# Shaping an antibody interface against rubredoxin

The target is rubredoxin, a small iron-binding protein from Azotobacter vinelandii. Its site consists largely of cysteine-bearing loops, together with a tryptophan and a mixture of acidic and basic residues.

Target sequence: MSARFEGSYLGDATRLADDAVLECKICWQRYDPAEGDPVWQIPPGTPFAALPAHWRCPRCDGDREQFMVVDG

Starting antibody Fv: VH: QVQLQQSGPRLVRPSQTLSLTCAISGDSVSNTDVTWSWIRQSPSRGLEWLGRTGYFGRWQNDYAVSVKSRITVNPDTSRNQFTLQLNSVTPEDTALYYCARLGFIKRRLPFEYWGQGTLVTVSS VL: QSALTQPASVSGSPGQSITISCTGTSSDVGYYSSVSWYQQHPDKAPKVLLYDDSRRASGVSSRFSGSKSGNTASLTISGLQAEDQADYHCSSFGGGDSWVFGGGTKLTVL

This is the structural model for those sequences.
Amino acid sequence: MSARFEGSYLGDATRLADDAVLECKICWQRYDPAEGDPVWQIPPGTPFAALPAHWRCPRCDGDREQFMVVDG
Amino acid sequence: QVQLQQSGPRLVRPSQTLSLTCAISGDSVSNTDVTWSWIRQSPSRGLEWLGRTGYFGRWQNDYAVSVKSRITVNPDTSRNQFTLQLNSVTPEDTALYYCARLGFIKRRLPFEYWGQGTLVTVSS
Amino acid sequence: QSALTQPASVSGSPGQSITISCTGTSSDVGYYSSVSWYQQHPDKAPKVLLYDDSRRASGVSSRFSGSKSGNTASLTISGLQAEDQADYHCSSFGGGDSWVFGGGTKLTVL
């Protein structure tokens, strides 16, 4: 069973560590807060939970629910 | 133009390993904009995605839960191909096996290119 | 893993329009999912017709169109021709983090 973005923090963003890395389950594009997202002009240091509500995967254009926390 | 050419045995005995190869022309197995899948088709289950391999920073795999304990999909960059190994087969693994390329740039997520298909029969 | 539900068969006469449905959960077919449709003639590999719910693949006739409402995607074939007689499959990246396919629909052109 994989945990989707919503399942990863279940509506409580304080449970998602600010430095958590997430990965798109469709295309494997990662969101790493240390790097931000140049395509969406998201600066380094931005937690996943702080991304714009309409943010989408910069590679495959999948929505936030397609991302899962990378444990590791 | 992209072409996928399959090869491998068509008859496999129960408990053995089913092995198939998919050779790629017109693209690279290490193309970061796509992934390479195996899909099978049988009368009882229809089309069934089995798993994939792809390169994005490193080689990665995803496998369907139904076969995850028995499947391996490996790339071979020197021959520009990828393989399916399915261990411990039973007659329920009898199916028409396809390799396919999945594209995923800008919500272009279809299996655009398919191999010709290999009917594999599992029987004694 | 959830299966996508398609009718087992549909039929139509040349020149008519038919619609094939594909129903799943919101994770499989809902607003944020991307549904693809494949045509499969006997003894041939599937050929992509539509992706991202309604976009036609290169070289596909405009007689093939797609739509999605709620958790049901639809393939519509207008101006039926004899060569449209084939099996049709829907597919998506499902909520179980794998690609899923519908059971397929056999279209008979009478």

Antibody residues are marked HC (heavy chain) or LC (light chain) and numbered sequentially along each chain; unmarked residues belong to the target. All structures are models, and every effect on binding is predicted from them rather than measured.

Initially, HC Thr35, HC Arg52, HC Phe56 and HC Gln60 gather around Trp28. HC Phe104 rests against Cys27, Arg59 and Cys60, while the light chain meets Lys25, Ile26 and Asp63. Each mutant is built on the working design, the best one so far, and only favored mutants are carried forward.

## The heavy chain at the cysteine loops

The first mutant changes HC phenylalanine 56 to leucine, HC phenylalanine 104 to leucine and HC arginine 107 to glycine. The calculation is indifferent. The smaller side chains cover less: HC Leu56 keeps only Trp28, HC Leu104 keeps only Cys27, and HC Gly107 leaves Cys60 and Asp61. A new salt bridge from HC Asp33 to Arg59, and removal of a positive charge near Arg56, may compensate.

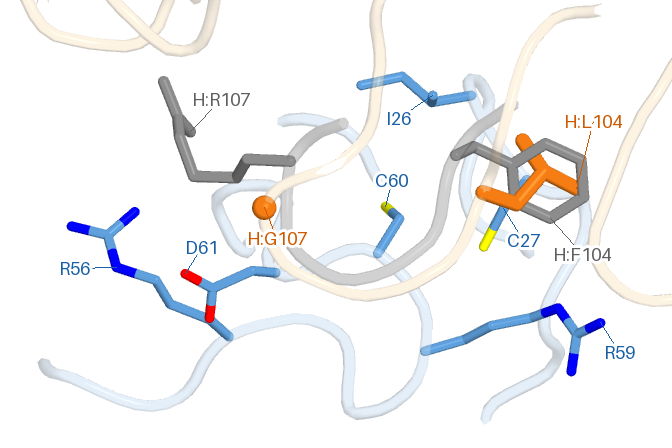
HC phenylalanine 104 to leucine and HC arginine 107 to glycine, with old side chains gray, new ones orange, and target residues including Cys27, Arg56 and Cys60 blue. Each close-up shows one of several predicted models, with close polar atoms joined by dashes; the text goes by what most predictions agree on, which may be fewer bonds.

Combining HC arginine 58 to tyrosine, HC phenylalanine 104 to glutamine and LC glycine 95 to serine is neither favored nor disfavored. This mutant cannot be placed reliably on the target, so contacts offer no explanation.

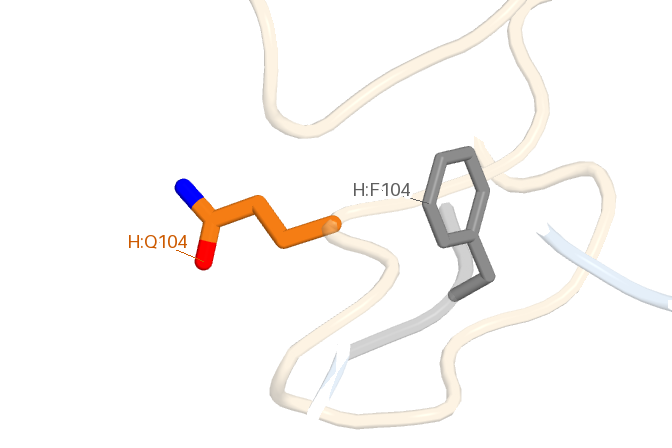
HC phenylalanine 104 to glutamine, with the old binder overlaid on the new pose and no target residue near enough to draw.

## CDR-L1 and the aromatic contacts

LC tyrosine 32 to isoleucine is favored by the calculation and enters the working design. The tyrosine lies against Asp63, whereas the isoleucine touches both Asp63 and Glu65. As no charge is added, the branched side chain probably just fits this edge of the site better than a flat ring.

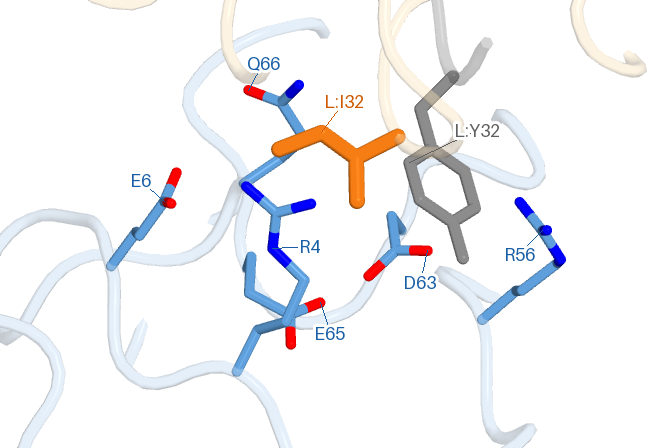
LC tyrosine 32 to isoleucine beside Asp63, Glu65 and Gln66.

The next mutant joins HC phenylalanine 56 to aspartate, HC phenylalanine 104 to valine and LC tyrosine 31 to lysine. It comes out about level. HC Asp56 only grazes Trp28 and Arg59, and HC Val104 retains just Cys27. LC position 31 trades a faint contact with Asp63 for the like-charged Arg4. New contacts, including a salt bridge from HC Arg107 to Asp61, may offset the thinner packing.

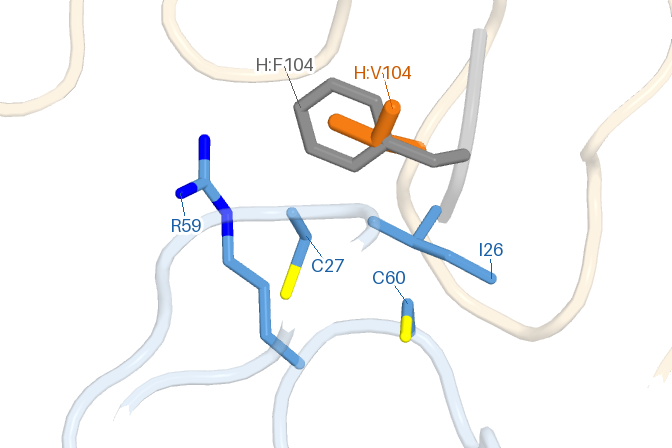
HC phenylalanine 104 to valine with Ile26, Cys27, Arg59 and Cys60.

Changing HC phenylalanine 56 to leucine, HC arginine 107 to lysine and LC arginine 55 to lysine makes little difference to the calculation. The leucine keeps Trp28 and Arg59 but loses Gln29, HC Lys107 releases Cys60 and Asp61, and LC position 55 remains uninvolved. The antibody shifts, and HC Lys106 hydrogen-bonds to the backbone of Pro58 and Arg59, suggesting that CDR-H3 has alternative ways to hold this loop.

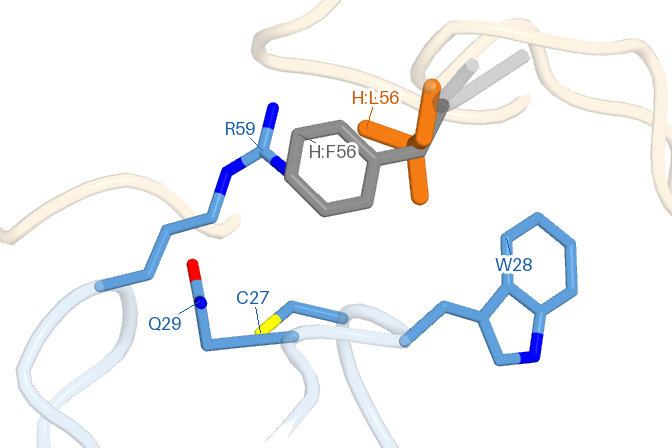
HC phenylalanine 56 to leucine near Trp28, Gln29 and Arg59.

For LC phenylalanine 93 to tyrosine, the calculation shows no preference. Either ring lies against Lys25 and Ile26, and the added hydroxyl finds no evident partner.

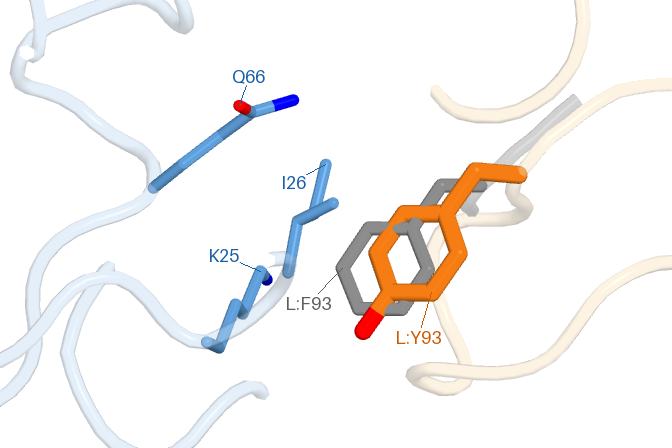
LC phenylalanine 93 to tyrosine beside Lys25, Ile26 and Gln66.

## Around Trp28 and Lys25

HC glutamine 60 to tryptophan is disfavored. The indole keeps the contact with Trp28 and also reaches Glu23, but the antibody moves: HC Phe56 loses Gln29, and HC Arg107 loses its backbone hydrogen bond to Cys60. Accommodating the bulky ring seems to cost more than its packing returns.

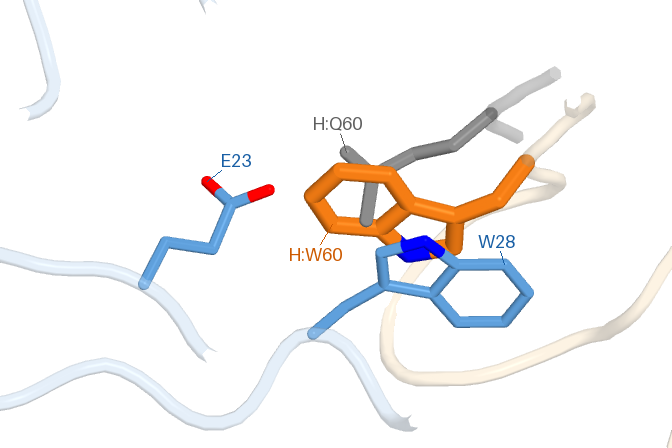
HC glutamine 60 to tryptophan with Glu23 and Trp28.

HC glutamine 60 to leucine leaves the prediction essentially unchanged. Leucine, similar in size to glutamine, also rests on Trp28, so the amide appears dispensable. Elsewhere, LC Asp97 exchanges its salt bridge with Lys25 for hydrogen bonds to Ser2 and the Arg4 backbone.

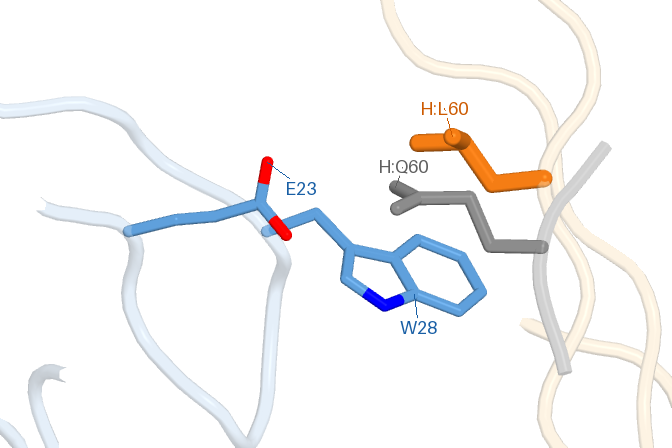
HC glutamine 60 to leucine with Glu23 and Trp28.

The mutation of LC aspartate 97 to glutamine is disfavored by the calculation. Glutamine touches Lys25 and Met68 but, being neutral, cannot keep the salt bridge to Lys25. HC Asp62 takes over that pairing in a shifted pose, and HC Phe104 loses Arg59 and Cys60. The light-chain carboxylate may therefore help orient the antibody.

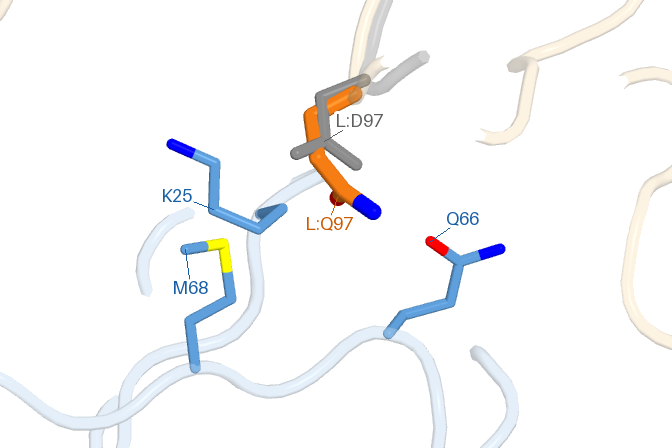
LC aspartate 97 to glutamine near Lys25, Gln66 and Met68.

## The edges of the site

LC tyrosine 31 to glutamine is probably disfavored. A glancing contact with Asp63 gives way to an equally faint one with Leu10, which explains little. Any cost may lie farther off, where HC Phe56 parts from Gln29 and HC Phe104 from Cys60.

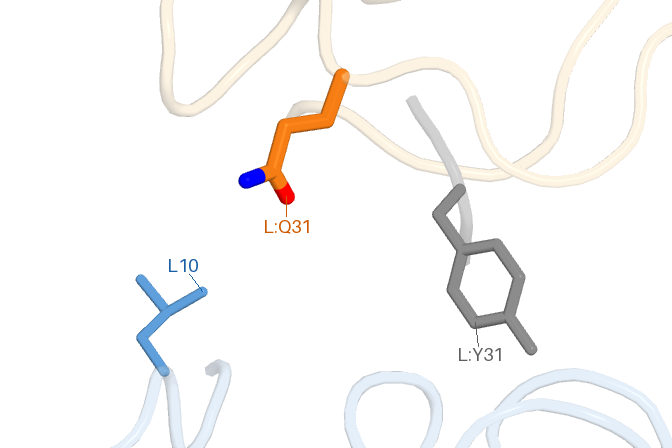
LC tyrosine 31 to glutamine near Leu10, with the old binder overlaid on the new pose.

A mutant pairing HC threonine 32 to aspartate with HC glutamine 60 to asparagine is likely disfavored too. The backbone hydrogen bond from HC position 32 to Arg59 survives, and the asparagine still meets Trp28. These local contacts do not explain the result, although LC Asp97 now sits near Glu6 and may be repelled.

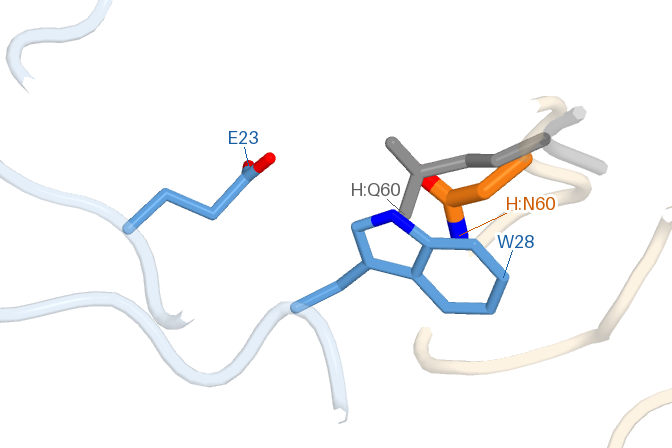
HC glutamine 60 to asparagine with Glu23 and Trp28.

With HC arginine 107 to glycine and LC isoleucine 32 to leucine, the calculation finds a near tie. Glycine gives up Cys60 and Asp61, but HC Lys106 forms a salt bridge to Asp61. The leucine keeps Asp63 and Glu65, adding contact with Arg4 and a backbone hydrogen bond to Gln66. Gains and losses plausibly cancel.

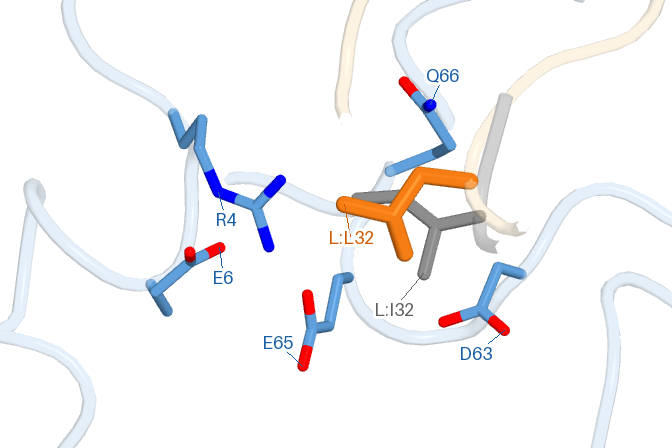
LC isoleucine 32 to leucine among Arg4, Asp63, Glu65 and Gln66.

Together, HC glutamine 60 to arginine and LC tyrosine 31 to arginine are strongly favored, and both join the working design. HC Arg60 preserves the packing on Trp28 while forming a salt bridge with Glu23. LC Arg31 replaces a marginal contact with salt bridges to Asp63 and Glu65. Long, positively charged side chains appear well matched to these acidic patches, though neither mutation is tested alone.

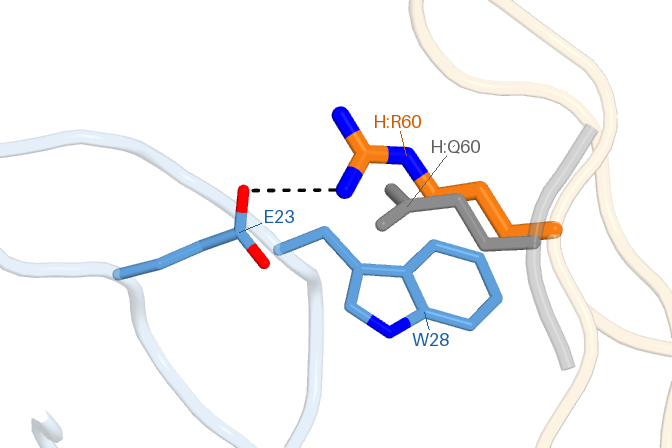
HC glutamine 60 to arginine with Glu23 and Trp28.

## The central packing and its flanks

The next mutant carries HC phenylalanine 56 to methionine, HC phenylalanine 104 to glutamine and LC tryptophan 99 to tyrosine. The calculation disfavors it. Methionine maintains contact with Trp28 and Arg59, but HC Gln104 leaves the cysteine loops and LC Tyr99 loses a light touch on Ile26. The antibody shifts, breaking the pairing of LC Asp97 with Lys25. A polar amide may suit the Cys27 surface poorly, but an earlier mutant containing it comes out level, so it cannot take sole blame.

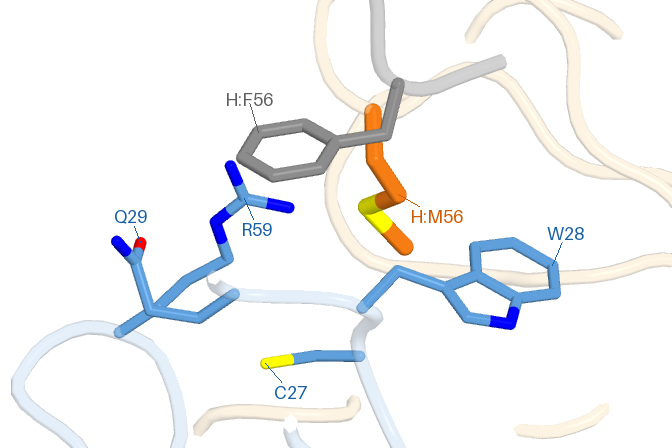
HC phenylalanine 56 to methionine near Cys27, Trp28 and Arg59.

HC arginine 60 to leucine, combined with LC isoleucine 32 to leucine, is heavily disfavored. HC Leu60 still meets Trp28 but cannot pair with Glu23, which passes to HC Arg58. LC Leu32 keeps only Asp63, and neighboring LC Arg31 loses its salt bridges. Since both leucines are tolerated in earlier mutants, the penalty probably reflects the lost charge pairs more than leucine itself.

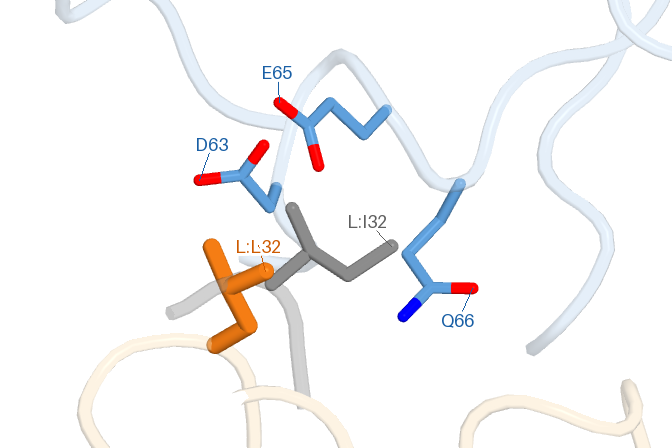
LC isoleucine 32 to leucine beside Asp63, Glu65 and Gln66.

HC phenylalanine 56 to leucine, HC phenylalanine 104 to leucine and HC arginine 107 to glycine repeat the first mutant on the present background. This time the set is favored and is kept. HC Leu56 holds Arg59 as well as Trp28, while HC Leu104 narrows its contact to Cys27. Glycine removes the charge near Arg56 along with the contacts to Cys60 and Asp61, but HC Lys106 now touches Asp61 and forms a backbone hydrogen bond with Arg59. Perhaps the salt bridges acquired in between steady the antibody enough for smaller side chains to settle well.

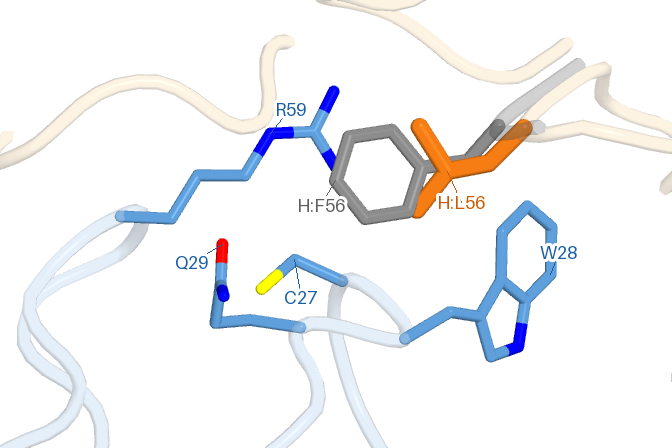
HC phenylalanine 56 to leucine near Cys27, Trp28 and Arg59.

## The whole interface

This last mutant is the best overall and is strongly favored over the starting antibody, although its modelled interface carries only moderate confidence.

Final sequence: VH: QVQLQQSGPRLVRPSQTLSLTCAISGDSVSNTDVTWSWIRQSPSRGLEWLGRTGYLGRWRNDYAVSVKSRITVNPDTSRNQFTLQLNSVTPEDTALYYCARLGLIKGRLPFEYWGQGTLVTVSS VL: QSALTQPASVSGSPGQSITISCTGTSSDVGRISSVSWYQQHPDKAPKVLLYDDSRRASGVSSRFSGSKSGNTASLTISGLQAEDQADYHCSSFGGGDSWVFGGGTKLTVL

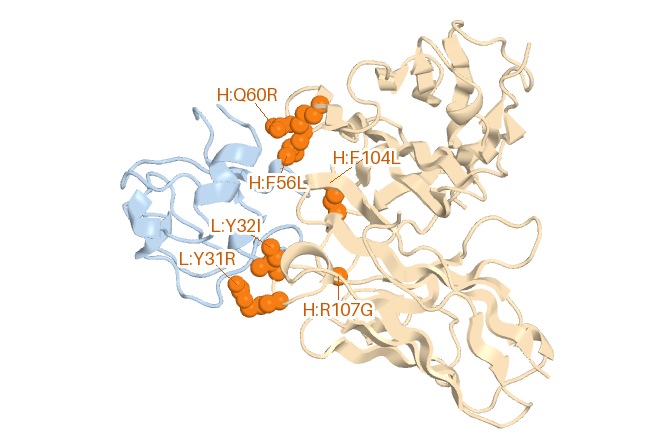
The final complex, with rubredoxin pale blue, the antibody pale orange and side chains that differ from the start as orange spheres.

Against this target, the predictions chiefly favor complementary charge: arginine at HC 60 for Glu23, together with arginine at LC 31 for Asp63 and Glu65, and aspartate retained at LC 97 for Lys25. Placement seems to matter, since lysine at LC 31, in a different combination, ends up beside Arg4.

For packing, they favor isoleucine over tyrosine at LC 32 and accept phenylalanine or tyrosine at LC 93. With the arginines in place, they prefer leucines at HC 56 and HC 104, facing Trp28 and Cys27, as a set with glycine at HC 107. HC Thr32 and HC Asp33 hold Arg59, and HC Thr35 and HC Arg52 flank Trp28, though their individual importance is untested.

The predictions argue against tryptophan at HC 60, against neutralizing the salt-bridging side chains and, less certainly, against glutamine at LC 31 or HC 104.